A tryptophan on a β-strand is the landmark of this site on a PqqD family protein from Microbispora. Beside it runs a helix bearing both hydrophobic and charged side chains. The binder is a 116-residue nanobody (VHH). All structures and outcomes here are computed predictions, not measurements.

Target sequence: MVAIQLNKGIVLQEVDGQAILVGTGRKAAYWRINGTALLMLKRLLDGDTATEVVESIAQTHDIDRLRVKADIDQLVAALVEARLIRADSSD

Starting nanobody: QLQLVESGGGLVQAGGSMRLSCAASGSIIGYWVGWHRQAPGKQRELVAAISSGLEKEDDSVKGRFTISRDNTKNTVYLQMNSLKVEDTAVYYCARWRTIRGPKAYWGQGTQVTVSS

Predicted structure:
């Protein structure tokens, strides 16, 4: 199982219904993350698999699974590219 | 071929608000879409971008601008509040694959002028 973690020095803060990620070493690195994307990220950080998150969101919100999968895949890719998370094997 | 059409620019007084729109002729899902600006004598710089609910904004607009999107209309919006004279620039809509990637489709730009 591939797990994700926030990179060292990255903080997720929730204030006034908004969530932000602050990146270490980036002078302009304030990232906002919204509703469903925030839910996806929190579930993945808690150790749920992408498959579990897709199933849960698609069923709970009556949304097409392929769309949910596309959204979570793009979210993970964007977070990795922004150096906000890493994906590694469980050690 | 993807086309991006900006609207909403114009003249506004300092402290005022303005909303820019960018309508895409194709899907924005799976891409970064956002706004860059180029002030006179300066290089084009990223203002705000969004992909799959992850939003990036430049420190220079910290807390004053909000980016959002409507996937059913393939449209991205930039709400600009508390405008300052230094926000005066041509604002360009762009679509690209990776936040740092060089290949983007660009609109023709819309002028935003903030008067004191």
């Amino acid at each position: 199982m591939v797990a994700i973690q926030l990179n060292k020095g990255i903080v997720l803060q929730e204030v006034d219904g908004q969530a932000i990620l602050v990146g270490t070493g980036r002078k302009a690195a304030y990232w906002r993350i919204n509703g469903t994307a925030l839910l996806m990220l929190k579930r993945l950080l808690d150790g749920d698999t992408a498959t579990e998150v897709v199933e849960s969101i698609a069923q709970t919100h009556d949304i097409d699974r392929l769309r949910v999968k596309a959204d979570i895949d793009q979210l993970v890719a964007a977070l990795v590219e922004a150096r906000l998370i890493r994906a590694d094997s469980s050690d | 071929q993807l086309q991006l059409v900006e609207s909403g620019g114009g003249l506004v007084q300092a402290g005022g608000s303005m909303r820019l729109s960018c309508a895409a002729s194709g899907s924005i899902i799976g891409y970064w879409v956002g706004w860059h600006r180029q002030a006179p004598g300066k290089q084009r710089e990223l203002v705000a971008a969004i992909s799959s609910g992850l939003e990036k904004e430049d420190d220079s607009v910290k807390g004053r601008f909000t980016i959002s999107r409507d996937n059913t209309k393939n449209t991205v919006y930039l709400q600009m509040n508390s405008l300052k004279v230094e926000d005066t620039a041509v604002y360009y809509c762009a679509r690209w694959r990776t936040i740092r990637g060089p290949k983007a489709y660009w609109g023709q730009g819309t002028q935003v002028t903030v008067s004191s």

Numbering is sequential along each chain and follows no antibody scheme. At the start, the nanobody's CDR2 loop pairs its backbone with target R32 and N34 and rests side chains on target W31 and the helix. CDR1 also reaches W31, while CDR3 meets target E81. Each step mutates the parent, meaning the best nanobody so far.

## Step 1: I99P

Binder I99, in CDR3, lies against target E81 and hydrogen-bonds to it through its backbone. For binding to the target, I99P is predicted to be detrimental, so the parent stays. The variant cannot be placed reliably. Proline lacks an amide hydrogen and restricts the backbone, either of which could disturb that bond.

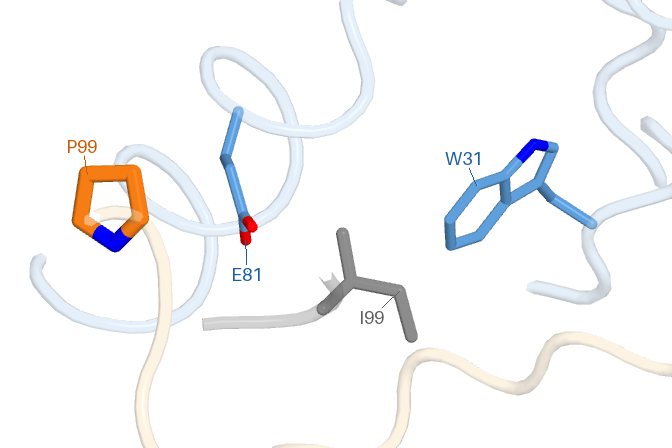
I99P overlaid on the parent's pose, with the old side chain gray, the new one orange, and target W31 and E81 blue. Dashes in these pictures mark polar contacts in a single prediction; the description keeps to bonds found in a majority of the models.

## Step 2: G53Y/R100E

Binder G53 shares a backbone hydrogen bond with target N34, while binder R100 bonds to target E81 near the positive R83. The pair is computed to be unfavorable for binding and is dropped. No dependable pose emerges. Tyrosine may crowd the glycine's space, but its effect cannot be separated from the charge reversal.

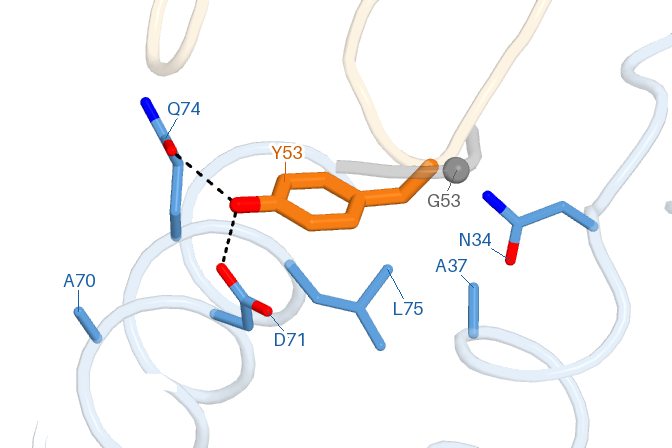
G53Y with target N34, A37, Q74 and L75 among its neighbors.

## Step 3: I99S

Serine replaces the binder isoleucine that leans on target E81. The predicted interface is likely worse than that of the parent, which is kept. The new contacts are uncertain. Since serine retains its amide hydrogen, the result suggests that isoleucine's nonpolar bulk matters in itself.

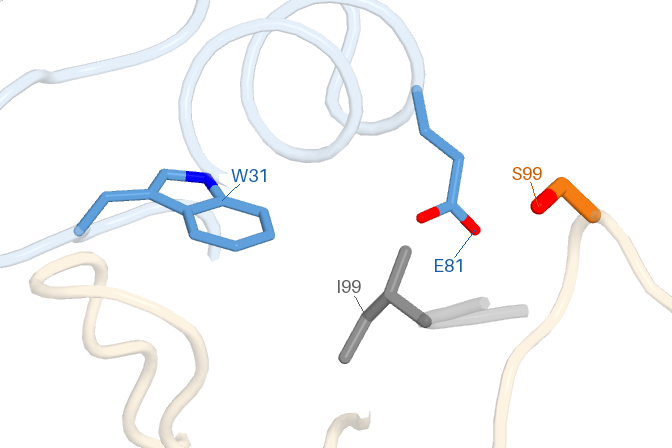
I99S overlaid on the parent's pose beside target W31 and E81.

## Step 4: G53I/D58F

In CDR2, G53 bonds to the backbone of target N34, and D58 has no consistent partner. Together these mutations are modelled as detrimental to binding and are discarded. The pose is unresolved. A branched side chain may fit poorly in place of glycine, although D58F could also be responsible.

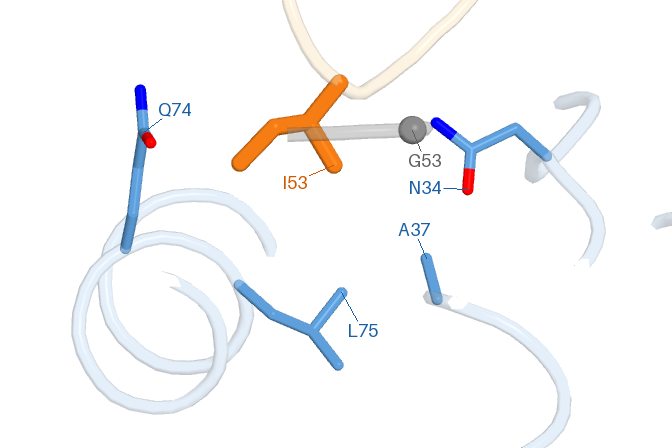
G53I near target N34, A37, Q74 and L75.

## Step 5: E57Y

Binder E57, in CDR2, forms a salt bridge with target R32. E57Y is predicted to be favorable for binding and enters the parent.

The tyrosine lies against target Y30 and R32, and its backbone pairs with that of Y30. In CDR3, I99 gains contact with target W31, while R100 loses a backbone bond to target E81. An exposed salt bridge competes with water, so a ring covering this strand plausibly offers more.

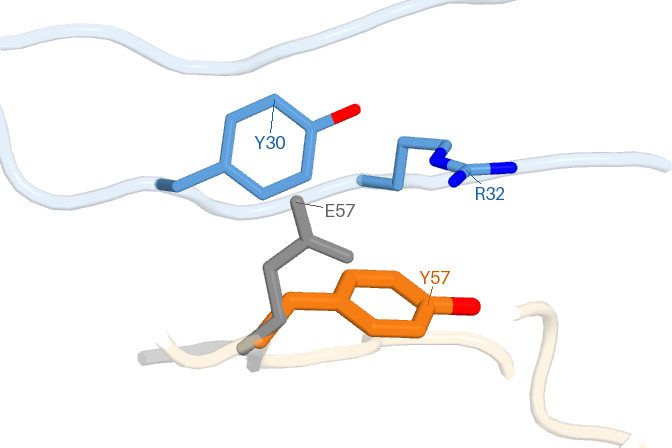
E57Y beside target Y30 and R32.

## Step 6: L54K

Binder L54, in CDR2, nestles among target W31, A78, L79 and L84. With lysine there, the modelled interface is likely far worse than the parent's, so leucine stays. No trustworthy pose is found. These neighbors form a hydrophobic pocket, where burying a charge would probably be costly.

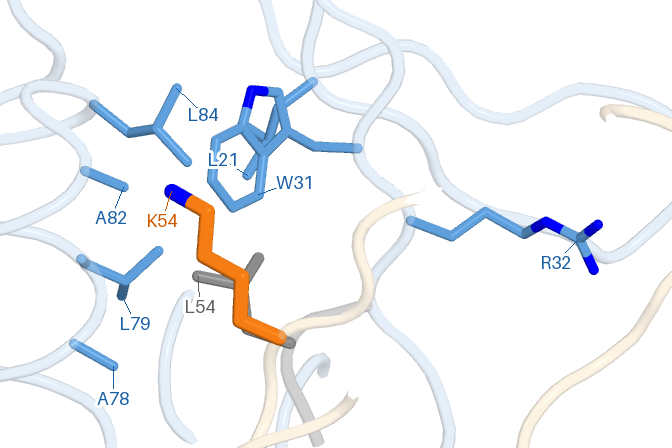
L54K overlaid on the parent's pose, among target residues including W31, A78, L79 and L84.

## Step 7: S52T/L54Q

Binder S52 touches target Q74 and L75, next to the pocket holding binder L54. For binding, the pair is expected to be strongly detrimental and is set aside. Its contacts cannot be assigned. Glutamine is uncharged, so polarity alone may be enough to upset the pocket, though threonine's extra methyl could contribute.

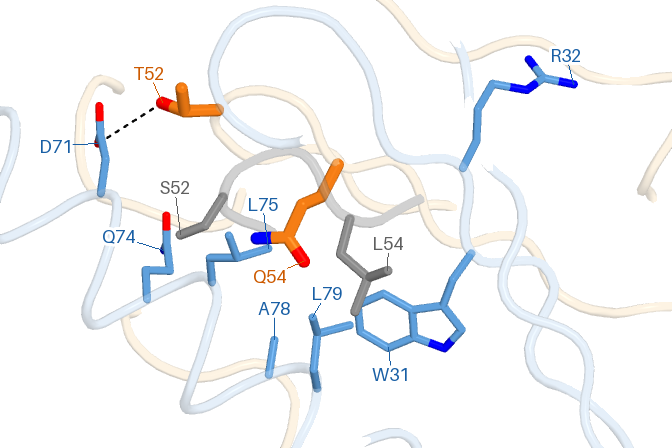
S52T/L54Q with target W31, Q74, L75, A78 and L79 nearby.

## Step 8: I99S

This mutation returns in a parent whose I99 touches target W31 as well as E81. It is again predicted to be unfavorable for binding and is not kept. Serine only grazes E81. Binder K56 gains contact with target A29 and binder R100 no longer sits close to target R83, but apparently neither makes up for the lost isoleucine contacts.

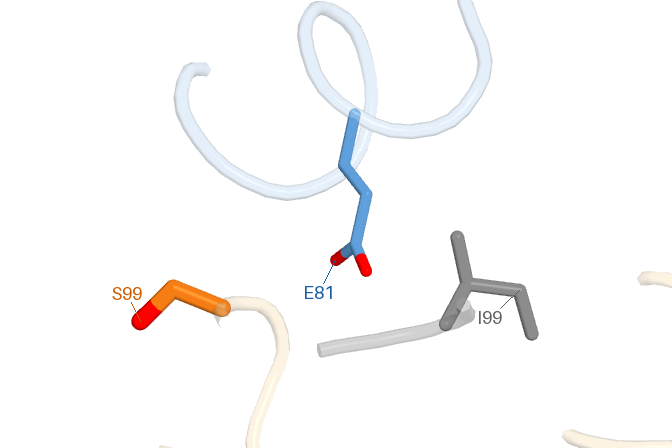
I99S near target E81, with the parent overlaid on the new pose.

## Step 9: E55Y/T98K

Binder E55 lies along target R32, pairs with its backbone and hydrogen-bonds to target N34. Binder T98 touches target E81. The computed interface is likely worse than that of the parent, which stands.

Y55 keeps the R32 contacts and rests on N34 without bonding to it, while K98 touches E81 without forming a salt bridge. Losing a negative charge beside R32 may hurt, but neither mutation is tested alone.

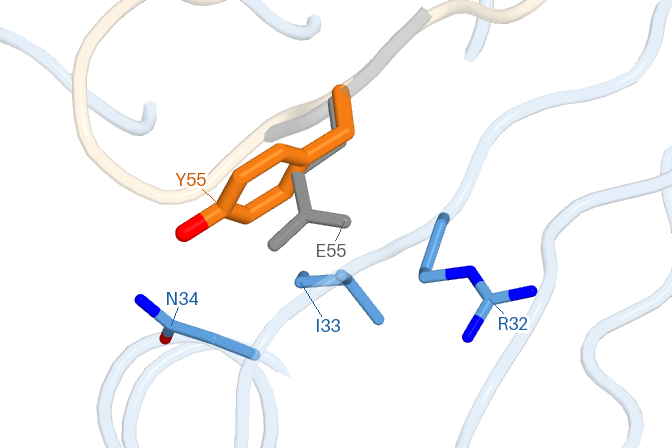
E55Y alongside target R32, I33 and N34.

## Step 10: S51N/K56Y

In the parent's CDR2, S51 only brushes target A78, and K56 rests on target W31. For binding to the target, the pair is predicted to be beneficial, and both mutations are carried forward.

N51 remains marginal, whereas Y56 covers target A29 as well as W31. Binder E55 loses its bond to target N34. The broader aromatic contact is a plausible source of the gain, though a contribution from N51 cannot be excluded.

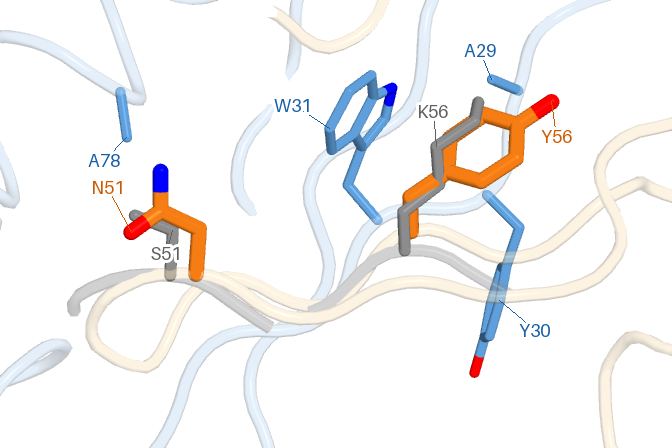
S51N/K56Y with target A29, Y30, W31 and A78.

## Step 11: W32L/R100V

Binder W32, in CDR1, touches target W31 and hydrogen-bonds to target E81. Binder R100 bonds to the backbone of target E81 and A82 and lies against R83. The pair is modelled as highly unfavorable for binding and is dropped. No clear pose results. Both replacements are smaller and lack side-chain hydrogen-bond donors, so either could remove an anchor.

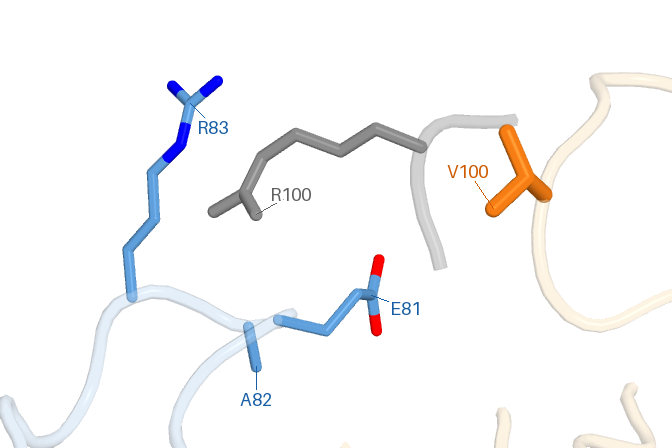
R100V overlaid on the parent's pose by target E81, A82 and R83.

## Step 12: Y56F/R100V

Binder Y56 covers target A29 and W31, while binder R100 holds the backbone at the end of the target's helix. The predicted interface is likely far worse than the parent's, and neither mutation is kept. Placement is again uncertain. Two large setbacks sharing R100V cast suspicion on valine without isolating it.

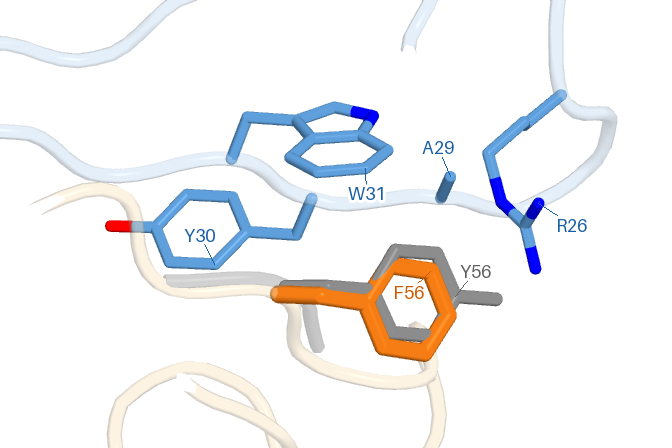
Y56F near target R26, A29, Y30 and W31.

## Step 13: Y57D

Binder Y57 lies across target Y30 and R32. Y57D is computed to be detrimental to binding, so tyrosine remains. Aspartate preserves the backbone bond to Y30 and makes a salt bridge with R32, but loses the ring's packing. As with the original glutamate, charge pairing seems worth less here than aromatic coverage.

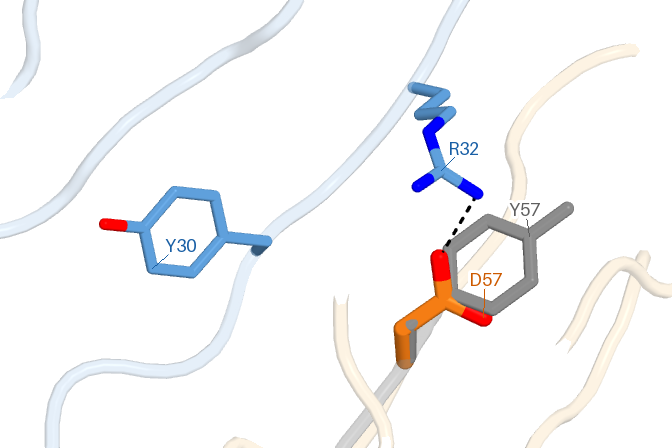
Y57D beside target Y30 and R32.

## Step 14: R100K

Binder R100 bonds to the backbone of target E81 and A82, despite the like charge of neighboring R83. R100K is predicted to be unfavorable for binding and is discarded. Lysine finds no lasting contact. Because the charge is unchanged, arginine's advantage probably lies in its flat guanidinium group, which can donate hydrogen bonds to adjacent carbonyls.

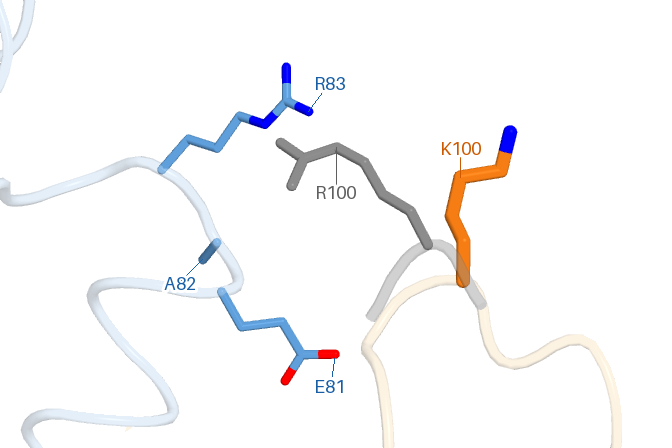
R100K by target E81, A82 and R83.

## Step 15: I29R/Y57E

Binder I29, in CDR1, scarcely reaches target Q74, while binder Y57 covers target Y30 and R32. The modelled interface is likely about equal to that of the parent, which is retained.

R29 forms a salt bridge with target D71 but also lies against the positive R67. E57 trades the tyrosine's contacts for a salt bridge with R32. Since glutamate was the poorer residue in step 5, I29R may be offsetting a loss.

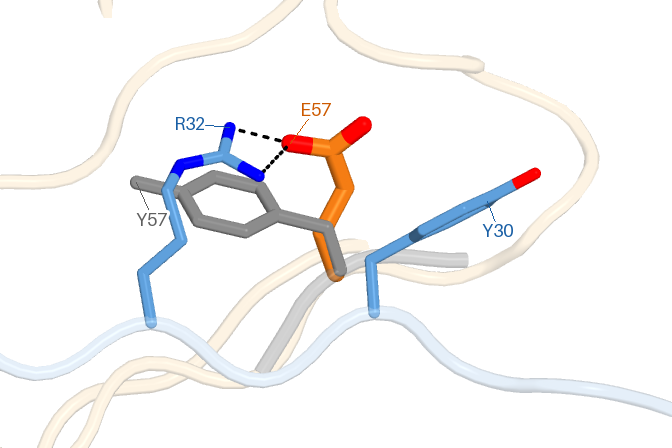
Y57E with target Y30 and R32.

## Step 16: E55S/Y57Q

Binder E55 and Y57 both press against target R32 and pair their backbones with its strand. For binding, these mutations are expected to be detrimental, and the parent stays.

Both backbone bonds survive, Q57 still touches target Y30, and binder G53 regains its bond to target N34. Neither new side chain covers R32, however, which suggests that backbone pairing needs side-chain support.

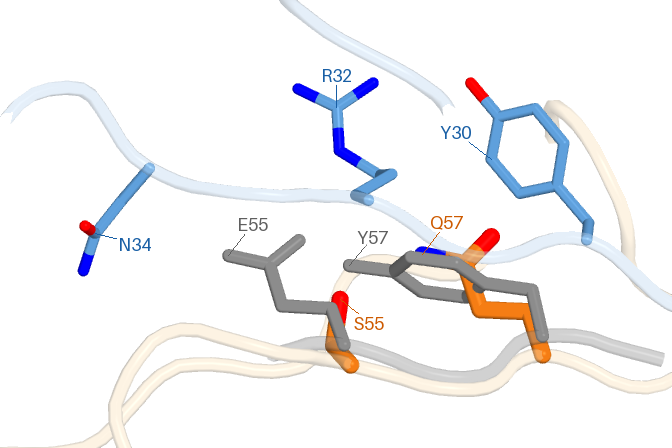
E55S/Y57Q along target Y30, R32 and N34.

## Step 17: G53L/E55A

Binder G53 lightly contacts target R32, I33, N34 and A37, and binder E55 lies along R32. The pair is predicted to be very unfavorable for binding and is dropped.

L53 bonds to the N34 backbone and reaches target A37, Q74 and L75, while A55 keeps the R32 contacts. Neighboring residues gain contacts too, but binder S52 loses target Q74 and binder L54 loses target L84. The contacts do not readily explain so large a drop, though leucine may shift the loop in the pocket.

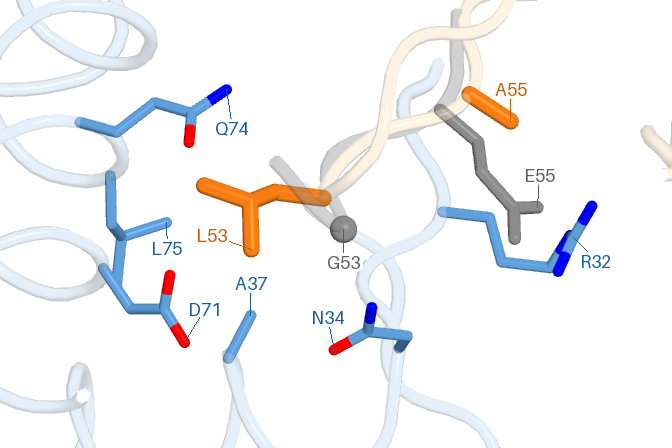
G53L/E55A among target R32, N34, A37, D71, Q74 and L75.

## Step 18: G30Y/Y56F

Binder G30, in CDR1, just skims target Q74, and binder Y56 sits on target A29 and W31. The computed interface is likely better than the parent's, so this variant becomes the parent.

Binder Y30 lies along target A70, D71 and Q74 and hydrogen-bonds to D71. F56 keeps the same partners, binder R100 gains packing with target A82, and binder S52 loses Q74. The added helix coverage is the likelier cause, although it is not isolated. Phenylalanine's acceptability here also points further toward R100V in step 12.

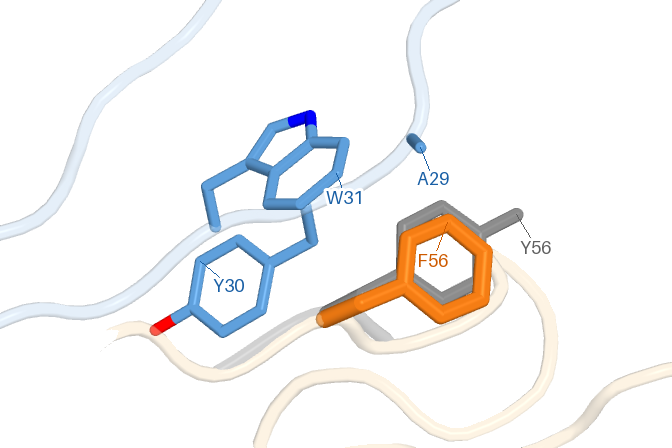
Y56F against target A29, Y30 and W31.

## Step 19: Y30H/F56L

Binder Y30 spans target A70, D71 and Q74, and binder F56 covers target A29 and W31. For binding to the target, the pair is predicted to be strongly detrimental and is not kept.

H30 retains only Q74, and binder R100 loses its packing with target A82. L56 touches the same residues as before. The shorter reach along the helix probably matters, but so may the loss of a ring beside W31.

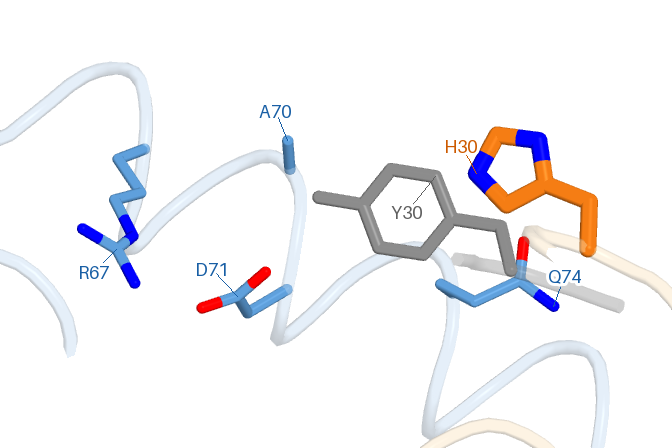
Y30H near target R67, A70, D71 and Q74.

## What this target asks of a binder

The best design comes from step 18. It carries G30Y/S51N/K56F/E57Y relative to the start and is predicted to bind far better, with a confidently modelled interface.

Final nanobody: QLQLVESGGGLVQAGGSMRLSCAASGSIIYYWVGWHRQAPGKQRELVAAINSGLEFYDDSVKGRFTISRDNTKNTVYLQMNSLKVEDTAVYYCARWRTIRGPKAYWGQGTQVTVSS

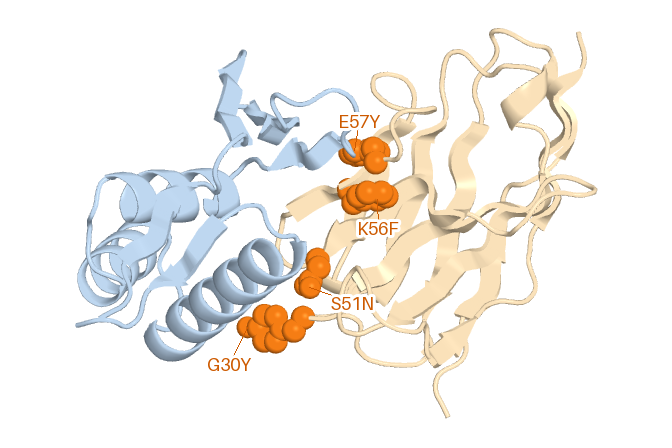
The whole final complex, with the target pale blue, the binder pale orange, and side chains that differ from the start as orange spheres.

The predictions favor a CDR2 that pairs its backbone with the target's strand and covers it with side chains. Binder L54 fills the hydrophobic pocket of target W31, A78, L79 and L84. An aromatic ring at binder position 56 suits target A29 and W31, and tyrosine at 57 suits target Y30 and R32 better than an acid does. Glutamate at 55 also lies against R32, and no variant replacing it improves on its parent.

Along the target's helix, the favored design places binder Y30 by target D71 and binder I99 against target W31, E81 and A82. Binder R100 bonds to the backbone at the helix end, and binder W32 adds another contact with W31.

The predictions argue against charged or polar residues at binder position 54, serine or proline at 99, and even lysine at 100. Bulky residues at 53 and a smaller one at 32 also look risky, though that evidence comes only from paired mutations.